An arginine stands out among the leucines on the helical side of this site, a positive charge on a largely nonpolar surface that continues onto neighbouring strands. It belongs to the target, a lipocalin-like domain-containing protein from Flavobacterium.

Target sequence: MLVGLTAQAQSKEWLSKSWQIDVEAMRAVLQTRLTEDTNYANLAEGDRLLALQTALQKIEGIKVVYQADGSYTSETSKGLKKGTWKADFEAQKVTVVLEDKNQIFDIVQLTANQLVLRTDKGMLLYFKPLS

The starting design, a 94-residue minibinder: SKEEVIEELREFVEELRENAEGENSERVAETAERIVDAFEEDDDFDPNDPDFIDKIWDIDIDVDVLDIDNLLVLAIIVILFSRLRERRAAAANQ

In silico complex, binder last:
Amino acid sequence: MLVGLTAQAQSKEWLSKSWQIDVEAMRAVLQTRLTEDTNYANLAEGDRLLALQTALQKIEGIKVVYQADGSYTSETSKGLKKGTWKADFEAQKVTVVLEDKNQIFDIVQLTANQLVLRTDKGMLLYFKPLS
Amino acid sequence: SKEEVIEELREFVEELRENAEGENSERVAETAERIVDAFEEDDDFDPNDPDFIDKIWDIDIDVDVLDIDNLLVLAIIVILFSRLRERRAAAANQ
């Protein structure tokens, strides 16, 4: 079933703003990866918890901005990167071009107050509106 | 010593590789090995440097989009280095 033109405009309006990593939602994602992925089977429980907290500290300040004109910015601990974006709301995908690389996400959830993307490796990234 | 730290890190990478169960698992192990290679090749890397942990955080793991698994690998390596430093400090005090 195709999304109508009004629904596509609404989705574009919701996506076109500033987002920050939802650190508490990401806690569950990372914790599940650390406890269920056999790559991490050799970690003691205390080390697993510390790895979780270390990773959460690294992502805590991540912010992304999708501007209506197709401009994209990403702010991480390594600094600010700029690029472009385009979305196919019918396919539920957004493509970001950053430093000559294409990054394609599945849009798992998009509302005025929540953005959930899935990477090509299957990882969920949870975002909430910046302010 | 640096040689001993690198050897222990390579044992960790070998365990990651032995436990790998697919393409994503292999990518995690390859990323970890690349990080350890960078440590070994960098004559300026000193595991006893008080700024060493900050240097690990500056290794090219960019959480922008594709590298959440690399983030976890980096966090684990930071923890292993911290454990190694603590155990060596404790042994020197014995």

That residue is the target's Arg33, and it forms a salt bridge with Asp69 on the binder's fourth helix. The same helix lays Ile68, Leu71, Leu72, Ala75, Ile76 and Ile79 against the target, with Trp57 joining from the third helix. All structures and binding outcomes here come from computation rather than measurement.

## Mutant 1: R27K and I79V

Together, R27K and I79V score above the starting design. On the binder's second helix, Lys27 gives up the arginine's packing against the target's Lys121, though the like charges remain close. Val79, one carbon smaller than isoleucine, still meets the target's Asp47, Leu50 and Ala51, and the binder shifts. The shorter side chain may let the helix settle more comfortably, but either change could be responsible. Both are carried forward as the current lead.

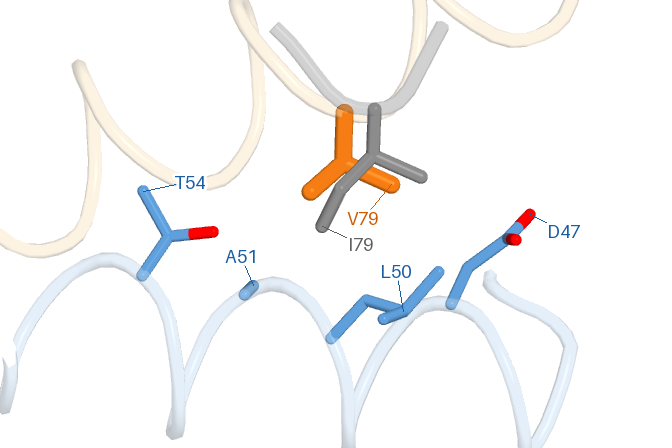
I79V, with the old side chain in gray, the new one in orange and the target's Asp47, Leu50, Ala51 and Thr54 in blue. Only one of the repeated predictions is pictured each time, with dashes for its possible hydrogen bonds; the text goes by what most predictions agree on, which may be fewer bonds.

## Mutant 2: L72Y and V79A

Combining L72Y with V79A brings a large predicted loss. Leu72 lies centrally, against the target's Arg33, Leu34 and Tyr40; tyrosine trades Tyr40 for Asp37 as the binder moves. Further along the helix, Ala79 reaches the target's Asp47 but no longer Leu50 or Ala51. Too much bulk at one position and too little at the other are both plausible causes.

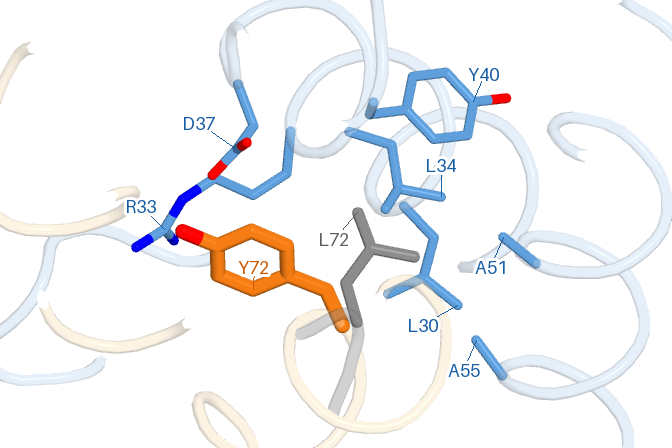
L72Y among target residues including Arg33, Leu34, Asp37 and Tyr40.

## Mutant 3: N24I and D69K

N24I with D69K is strongly disfavored by the calculation. Lys69 replaces the salt bridge to the target's Arg33 with two neighbouring positive charges. On the second helix, Ile24 rests on the target's Asp37 where asparagine met Thr38 and Tyr40, and the binder repositions. Charge reversal is the likelier culprit, although it is not tested alone.

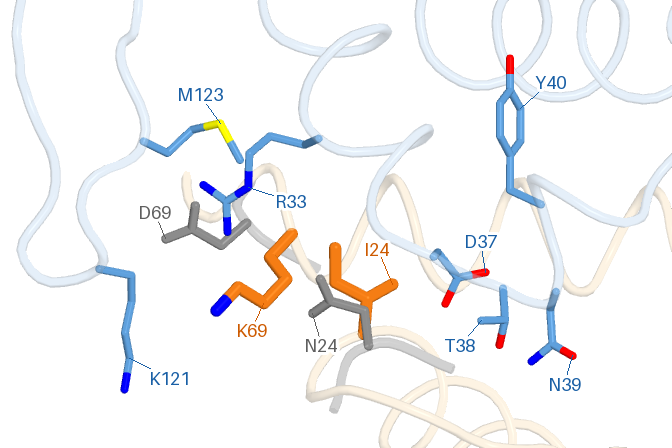
D69K and N24I, with the target's Arg33, Asp37, Thr38 and Tyr40 among the residues shown.

## Mutant 4: E21I and V79M

E21I plus V79M scores about level with the current lead, which stays in place. The binder's loop residue Glu21 only grazes the target's Asn39, and isoleucine finds no lasting partner. Met79 keeps valine's partners and adds the target's Leu43, but in the shifted complex the binder's Ala75 leaves Thr54 and Ala55. Gains and losses in packing may cancel.

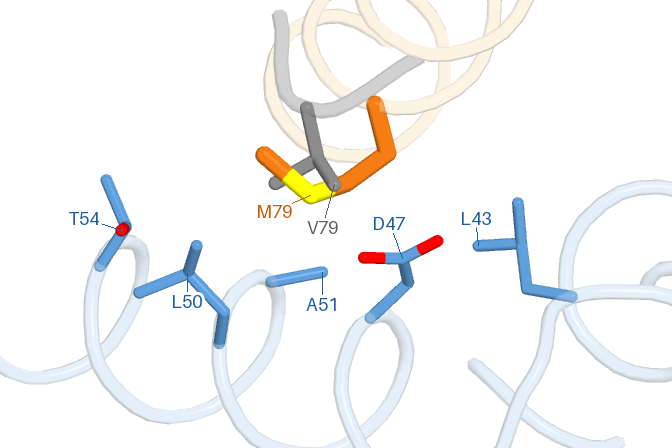
V79M beside the target's Leu43, Asp47, Leu50, Ala51 and Thr54.

## Mutant 5: V79R

V79R alone is predicted to bind worse than the current lead. The arginine lies along the target's Leu43, Asp47 and Leu50, losing Ala51 and forming no salt bridge with the aspartate. The binder moves much as it does with methionine, so the extra cost probably comes from putting a charge on a mostly nonpolar patch.

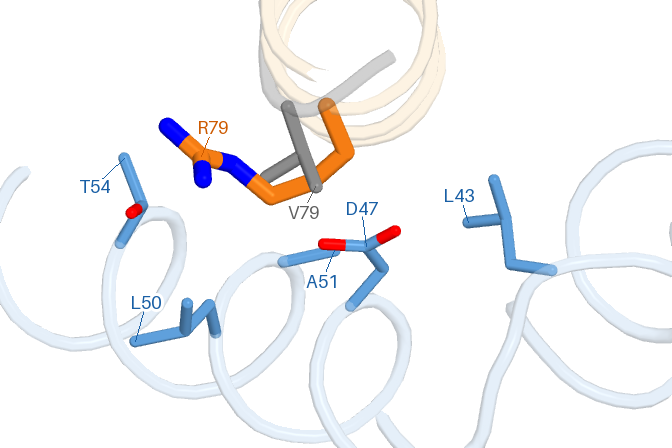
V79R with the target's Leu43, Asp47, Leu50, Ala51 and Thr54.

## Mutant 6: W57M

W57M scores far below the current lead. Like tryptophan, methionine rests against the target's Thr54 and Lys58, while a backbone hydrogen bond switches from the target's Lys78 to Lys58. The packing partners are unchanged, so the difference may lie in coverage: a broad, rigid indole can shield a lysine's hydrocarbon stem better than a thin, flexible chain.

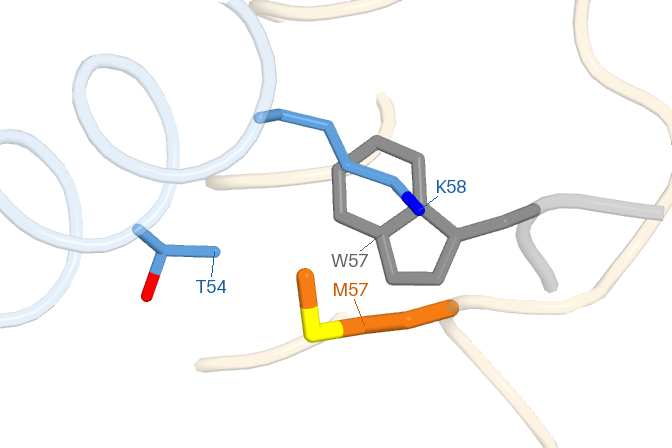
W57M against the target's Thr54 and Lys58.

## Mutant 7: D62Y

D62Y leaves predicted binding essentially unchanged and is not kept. Asp62, in the loop before the binder's fourth helix, forms salt bridges with the target's Lys81 and Lys101, whereas tyrosine has no stable contact. Those bridges may be worth little, or new contacts from the binder's Leu16 and Asn19 to the target loop around Asn39 may compensate.

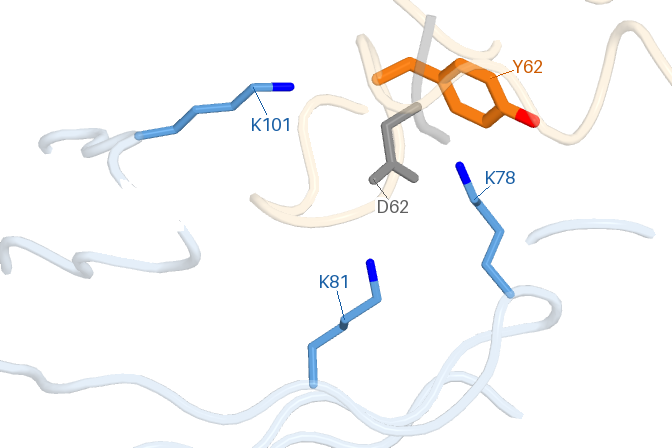
D62Y near the target's Lys78, Lys81 and Lys101.

## Mutant 8: V63A

V63A gives a predicted gain and joins the current lead. In the same binder loop, valine only brushes the target's Ile62, and alanine only brushes Lys101. Elsewhere, the binder's Asn24 picks up the target's Asp37, and its Asp62 loses the bridge to Lys81. These contacts do not explain the gain; removing a branched side chain might ease the loop's conformation.

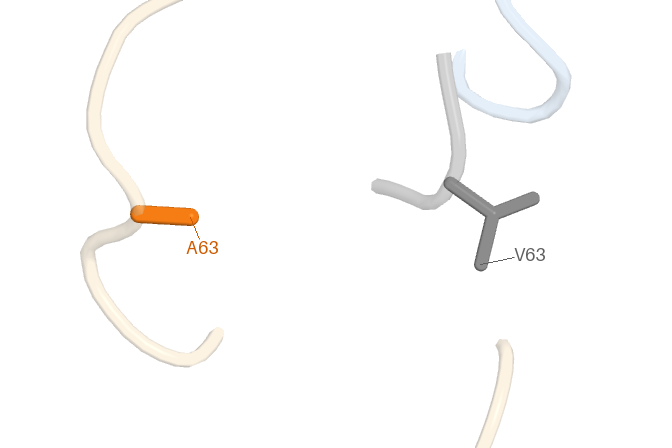
V63A, with the old binder laid onto the new pose and no target residue close enough to draw.

## Mutant 9: I68M and A75T

The calculation is roughly indifferent to I68M with A75T, and neither is retained. At the start of the fourth helix, Met68 holds the target's Ile59 and Met123 but drops Leu125. Thr75 adds the target's Thr54 to alanine's partners, Ala51 and Ala55. Both modest changes may be tolerated, or one may offset the other.

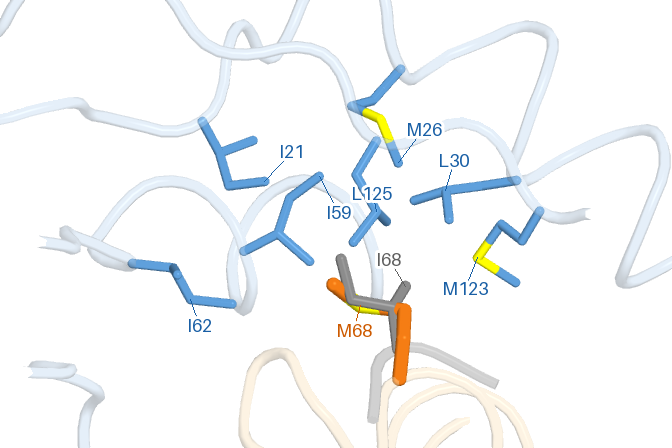
I68M amid target residues including Ile59, Met123 and Leu125.

## Mutant 10: D60V

D60V is predicted to bind far worse. The binder's Asp60 makes only glancing contact with the target's Lys78, and valine makes no steady contact, so the direct interactions hardly account for it. Nearby Asp62 gains partners, while the binder's Ile68 loses the target's Ile59. That suggests aspartate helps shape this loop, a role valine may fill poorly.

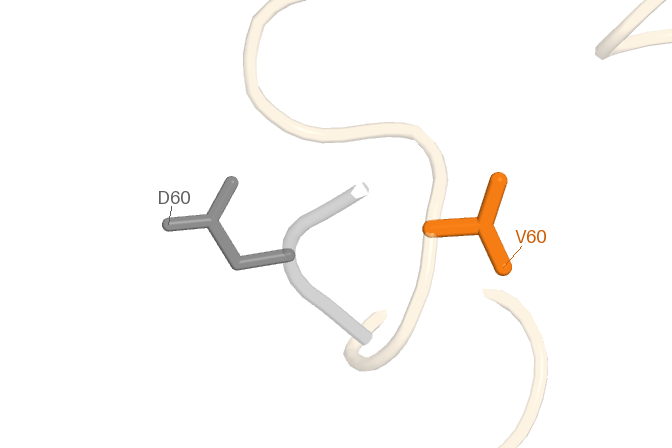
D60V, with the old binder superimposed on the new pose and no target residue within drawing range.

## Mutant 11: V79S

With V79S comes a large predicted loss. Serine makes a hydrogen bond to the backbone of the target's Asp47 but surrenders valine's packing against Asp47, Leu50 and Ala51. A hydroxyl already bonds well to water, so the new bond probably repays little of the lost hydrophobic contact.

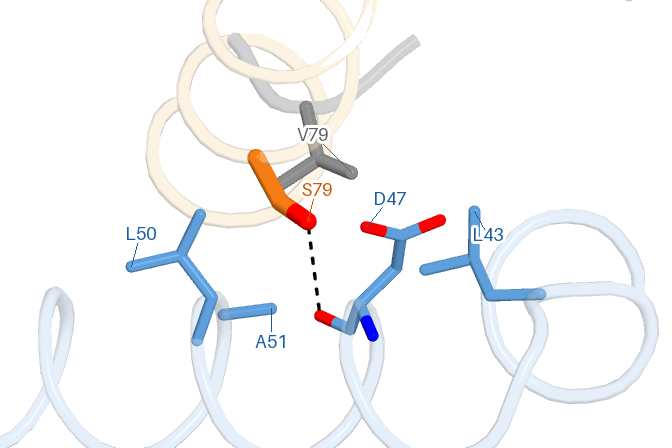
V79S facing the target's Leu43, Asp47, Leu50 and Ala51.

## Mutant 12: D62Y with Ala63 present

D62Y, now made on a design carrying V63A, scores below the current lead. Here Asp62 merely skims the target's Lys101, and tyrosine again finds no partner, which explains little. The cost may be indirect, since the binder's Asn24 and Arg83 lose packing against the target's Asp37 and Asp47, respectively. The same change can fare differently once its neighbour has changed.

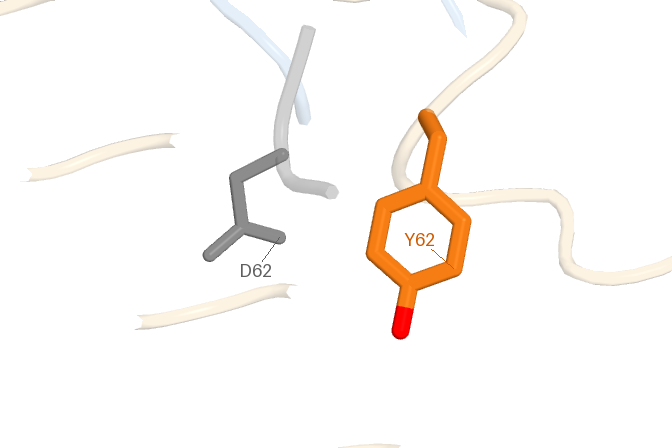
D62Y, with the old binder overlaid on the new pose and no target residue near enough to show.

## Mutant 13: W57L

The calculation strongly disfavors W57L. Leucine loses tryptophan's packing against the target's Thr54 and Lys58, making only a backbone hydrogen bond to Lys58, and the binder shifts. Taken with methionine, this suggests that hydrophobicity alone is insufficient and that the third helix needs the ring's reach and area.

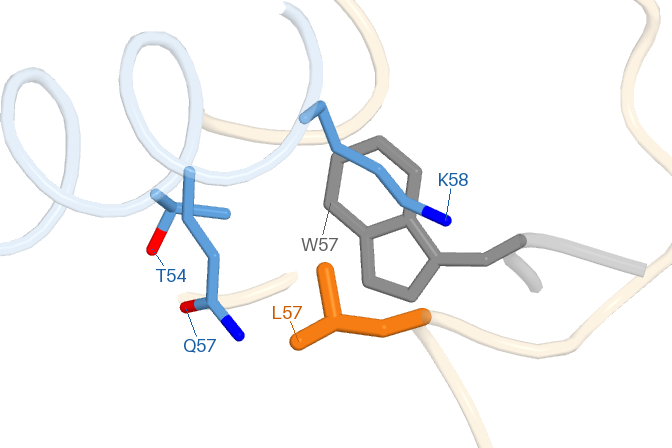
W57L beside the target's Thr54, Gln57 and Lys58.

## Mutant 14: A75I and V79I

A75I with V79I is predicted to bind worse. Ile75 adds the target's Thr54 to Ala51 and Ala55, while Ile79 meets the same residues as valine. Meanwhile the binder's Leu72 comes away from the target's Arg33, and its Ile76 from Leu34. Added bulk on one edge of the helix may lift the other, though the two changes cannot be separated.

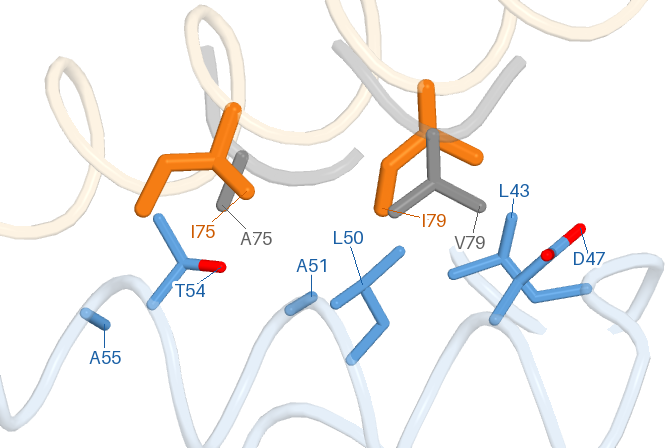
V79I and A75I along the target's Leu43, Asp47, Leu50, Ala51, Thr54 and Ala55.

## Mutant 15: A75M

On its own, A75M scores far below the current lead. Methionine touches the target's Ala51, Thr54 and Ala55, just as threonine and isoleucine do, so the partners alone do not explain the drop. Size offers a consistent reading: the helices approach closely here, apparently leaving room for alanine or threonine but little more.

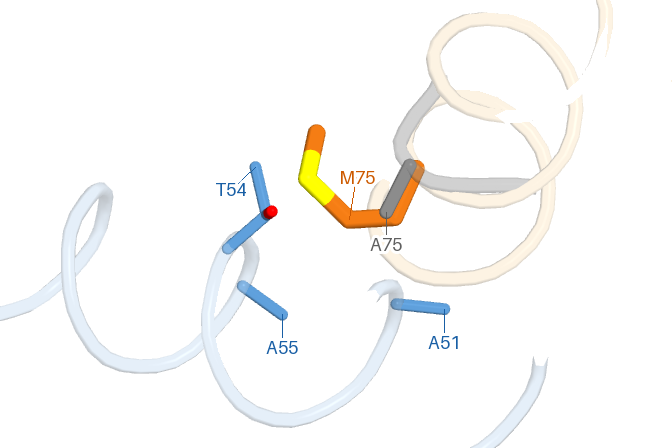
A75M opposite the target's Ala51, Thr54 and Ala55.

## Mutant 16: S25N

S25N produces no clear predicted gain or loss and is left behind. On the second helix, Ser25 scarcely reaches the target's Asn39; asparagine bonds to that residue's backbone and leans on Tyr40. At this edge of the interface, the new contacts may only just repay the cost of displacing water and ordering a side chain.

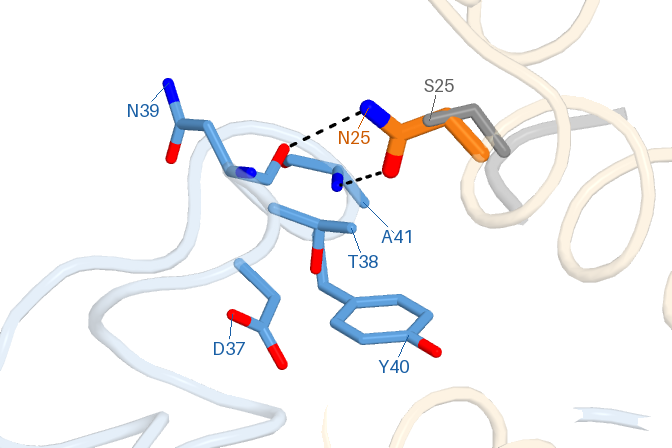
S25N next to the target's Asp37, Thr38, Asn39, Tyr40 and Ala41.

## Mutant 17: N24D and F52I

N24D together with F52I yields a predicted loss. Asn24 lies against the target's Asp37, whereas Asp24 lies against Lys121, perhaps pushed away by the like charge. Position 52, on the binder's third helix, has no persistent target contact with either side chain, so any effect there probably acts through the binder's own fold. Either change could carry the cost.

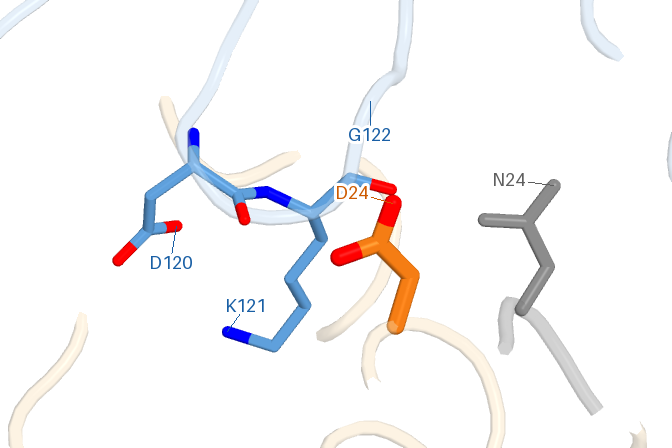
N24D near the target's Asp120, Lys121 and Gly122, with the old binder laid onto the new pose.

## Mutant 18: V65D and L71V

V65D with L71V is favored by the calculation, and both are kept. In the binder's loop, Asp65 gives up valine's contacts with the target's Tyr72 and Val96, retains Leu98 and the backbone hydrogen bond to Gln103, and gains a hydrogen bond to Ser74. On the fourth helix, Val71 sits against the target's Ala55 and Ile59 where leucine met Lys58. A polar partner for the loop and a more hydrophobic seat for the helix could each contribute.

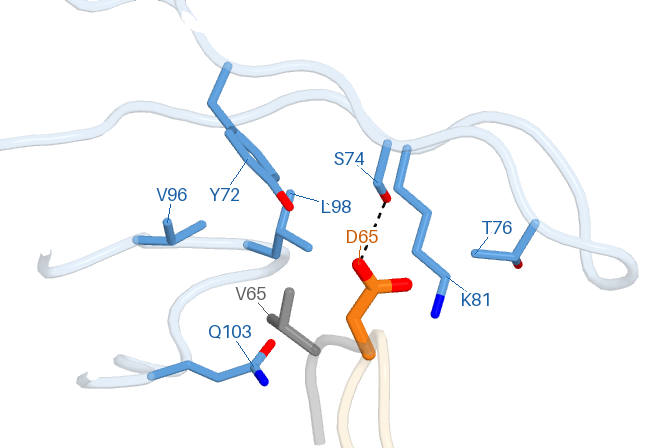
V65D among target residues including Tyr72, Ser74, Val96, Leu98 and Gln103.

## The resulting design

The best design overall has this sequence: SKEEVIEELREFVEELRENAEGENSEKVAETAERIVDAFEEDDDFDPNDPDFIDKIWDIDIDADDLDIDNVLVLAIIVVLFSRLRERRAAAANQ

It carries R27K, V63A, V65D, L71V and I79V, scores far above the starting design, and has a confidently predicted interface.

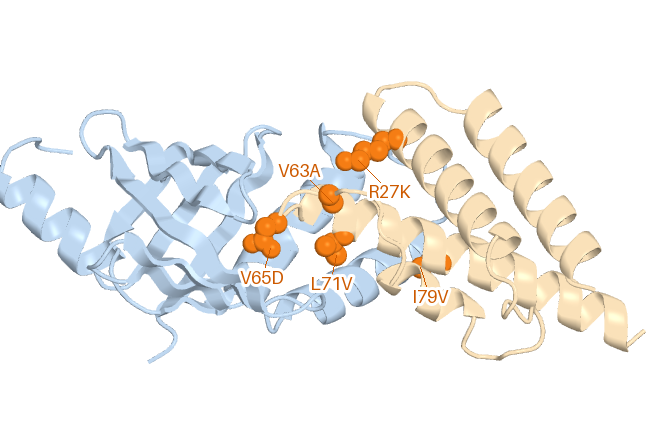
The whole final complex, with the target pale blue, the binder pale orange and side chains that differ from the start as orange spheres.

## What this target wants

The predictions favor a binder helix with a closely fitted nonpolar face: Ile68, Val71, Leu72 and Ile76, a small residue at 75, and a nonpolar one at 79, where valine suffices and methionine appears tolerated. Beside it, they favor tryptophan at 57 over the target's Thr54 and Lys58. Complementary charges border this core, with the binder's Asp69 meeting the target's Arg33 and its Arg83 meeting Asp47. In the binder's loop, the preferred combination is Asp60, Asp62, Ala63 and Asp65, the last tested only alongside Val71.

The calculations argue against aliphatic replacements for Trp57, bulk at 75, serine or arginine at 79, and valine at 60, despite that position's faint contact. Lysine at 69 and tyrosine at 72 also look unfavorable, though each appears only with a second change. Throughout, predicted binding seems to depend more on how well a side chain fits than on how many neighbours it touches.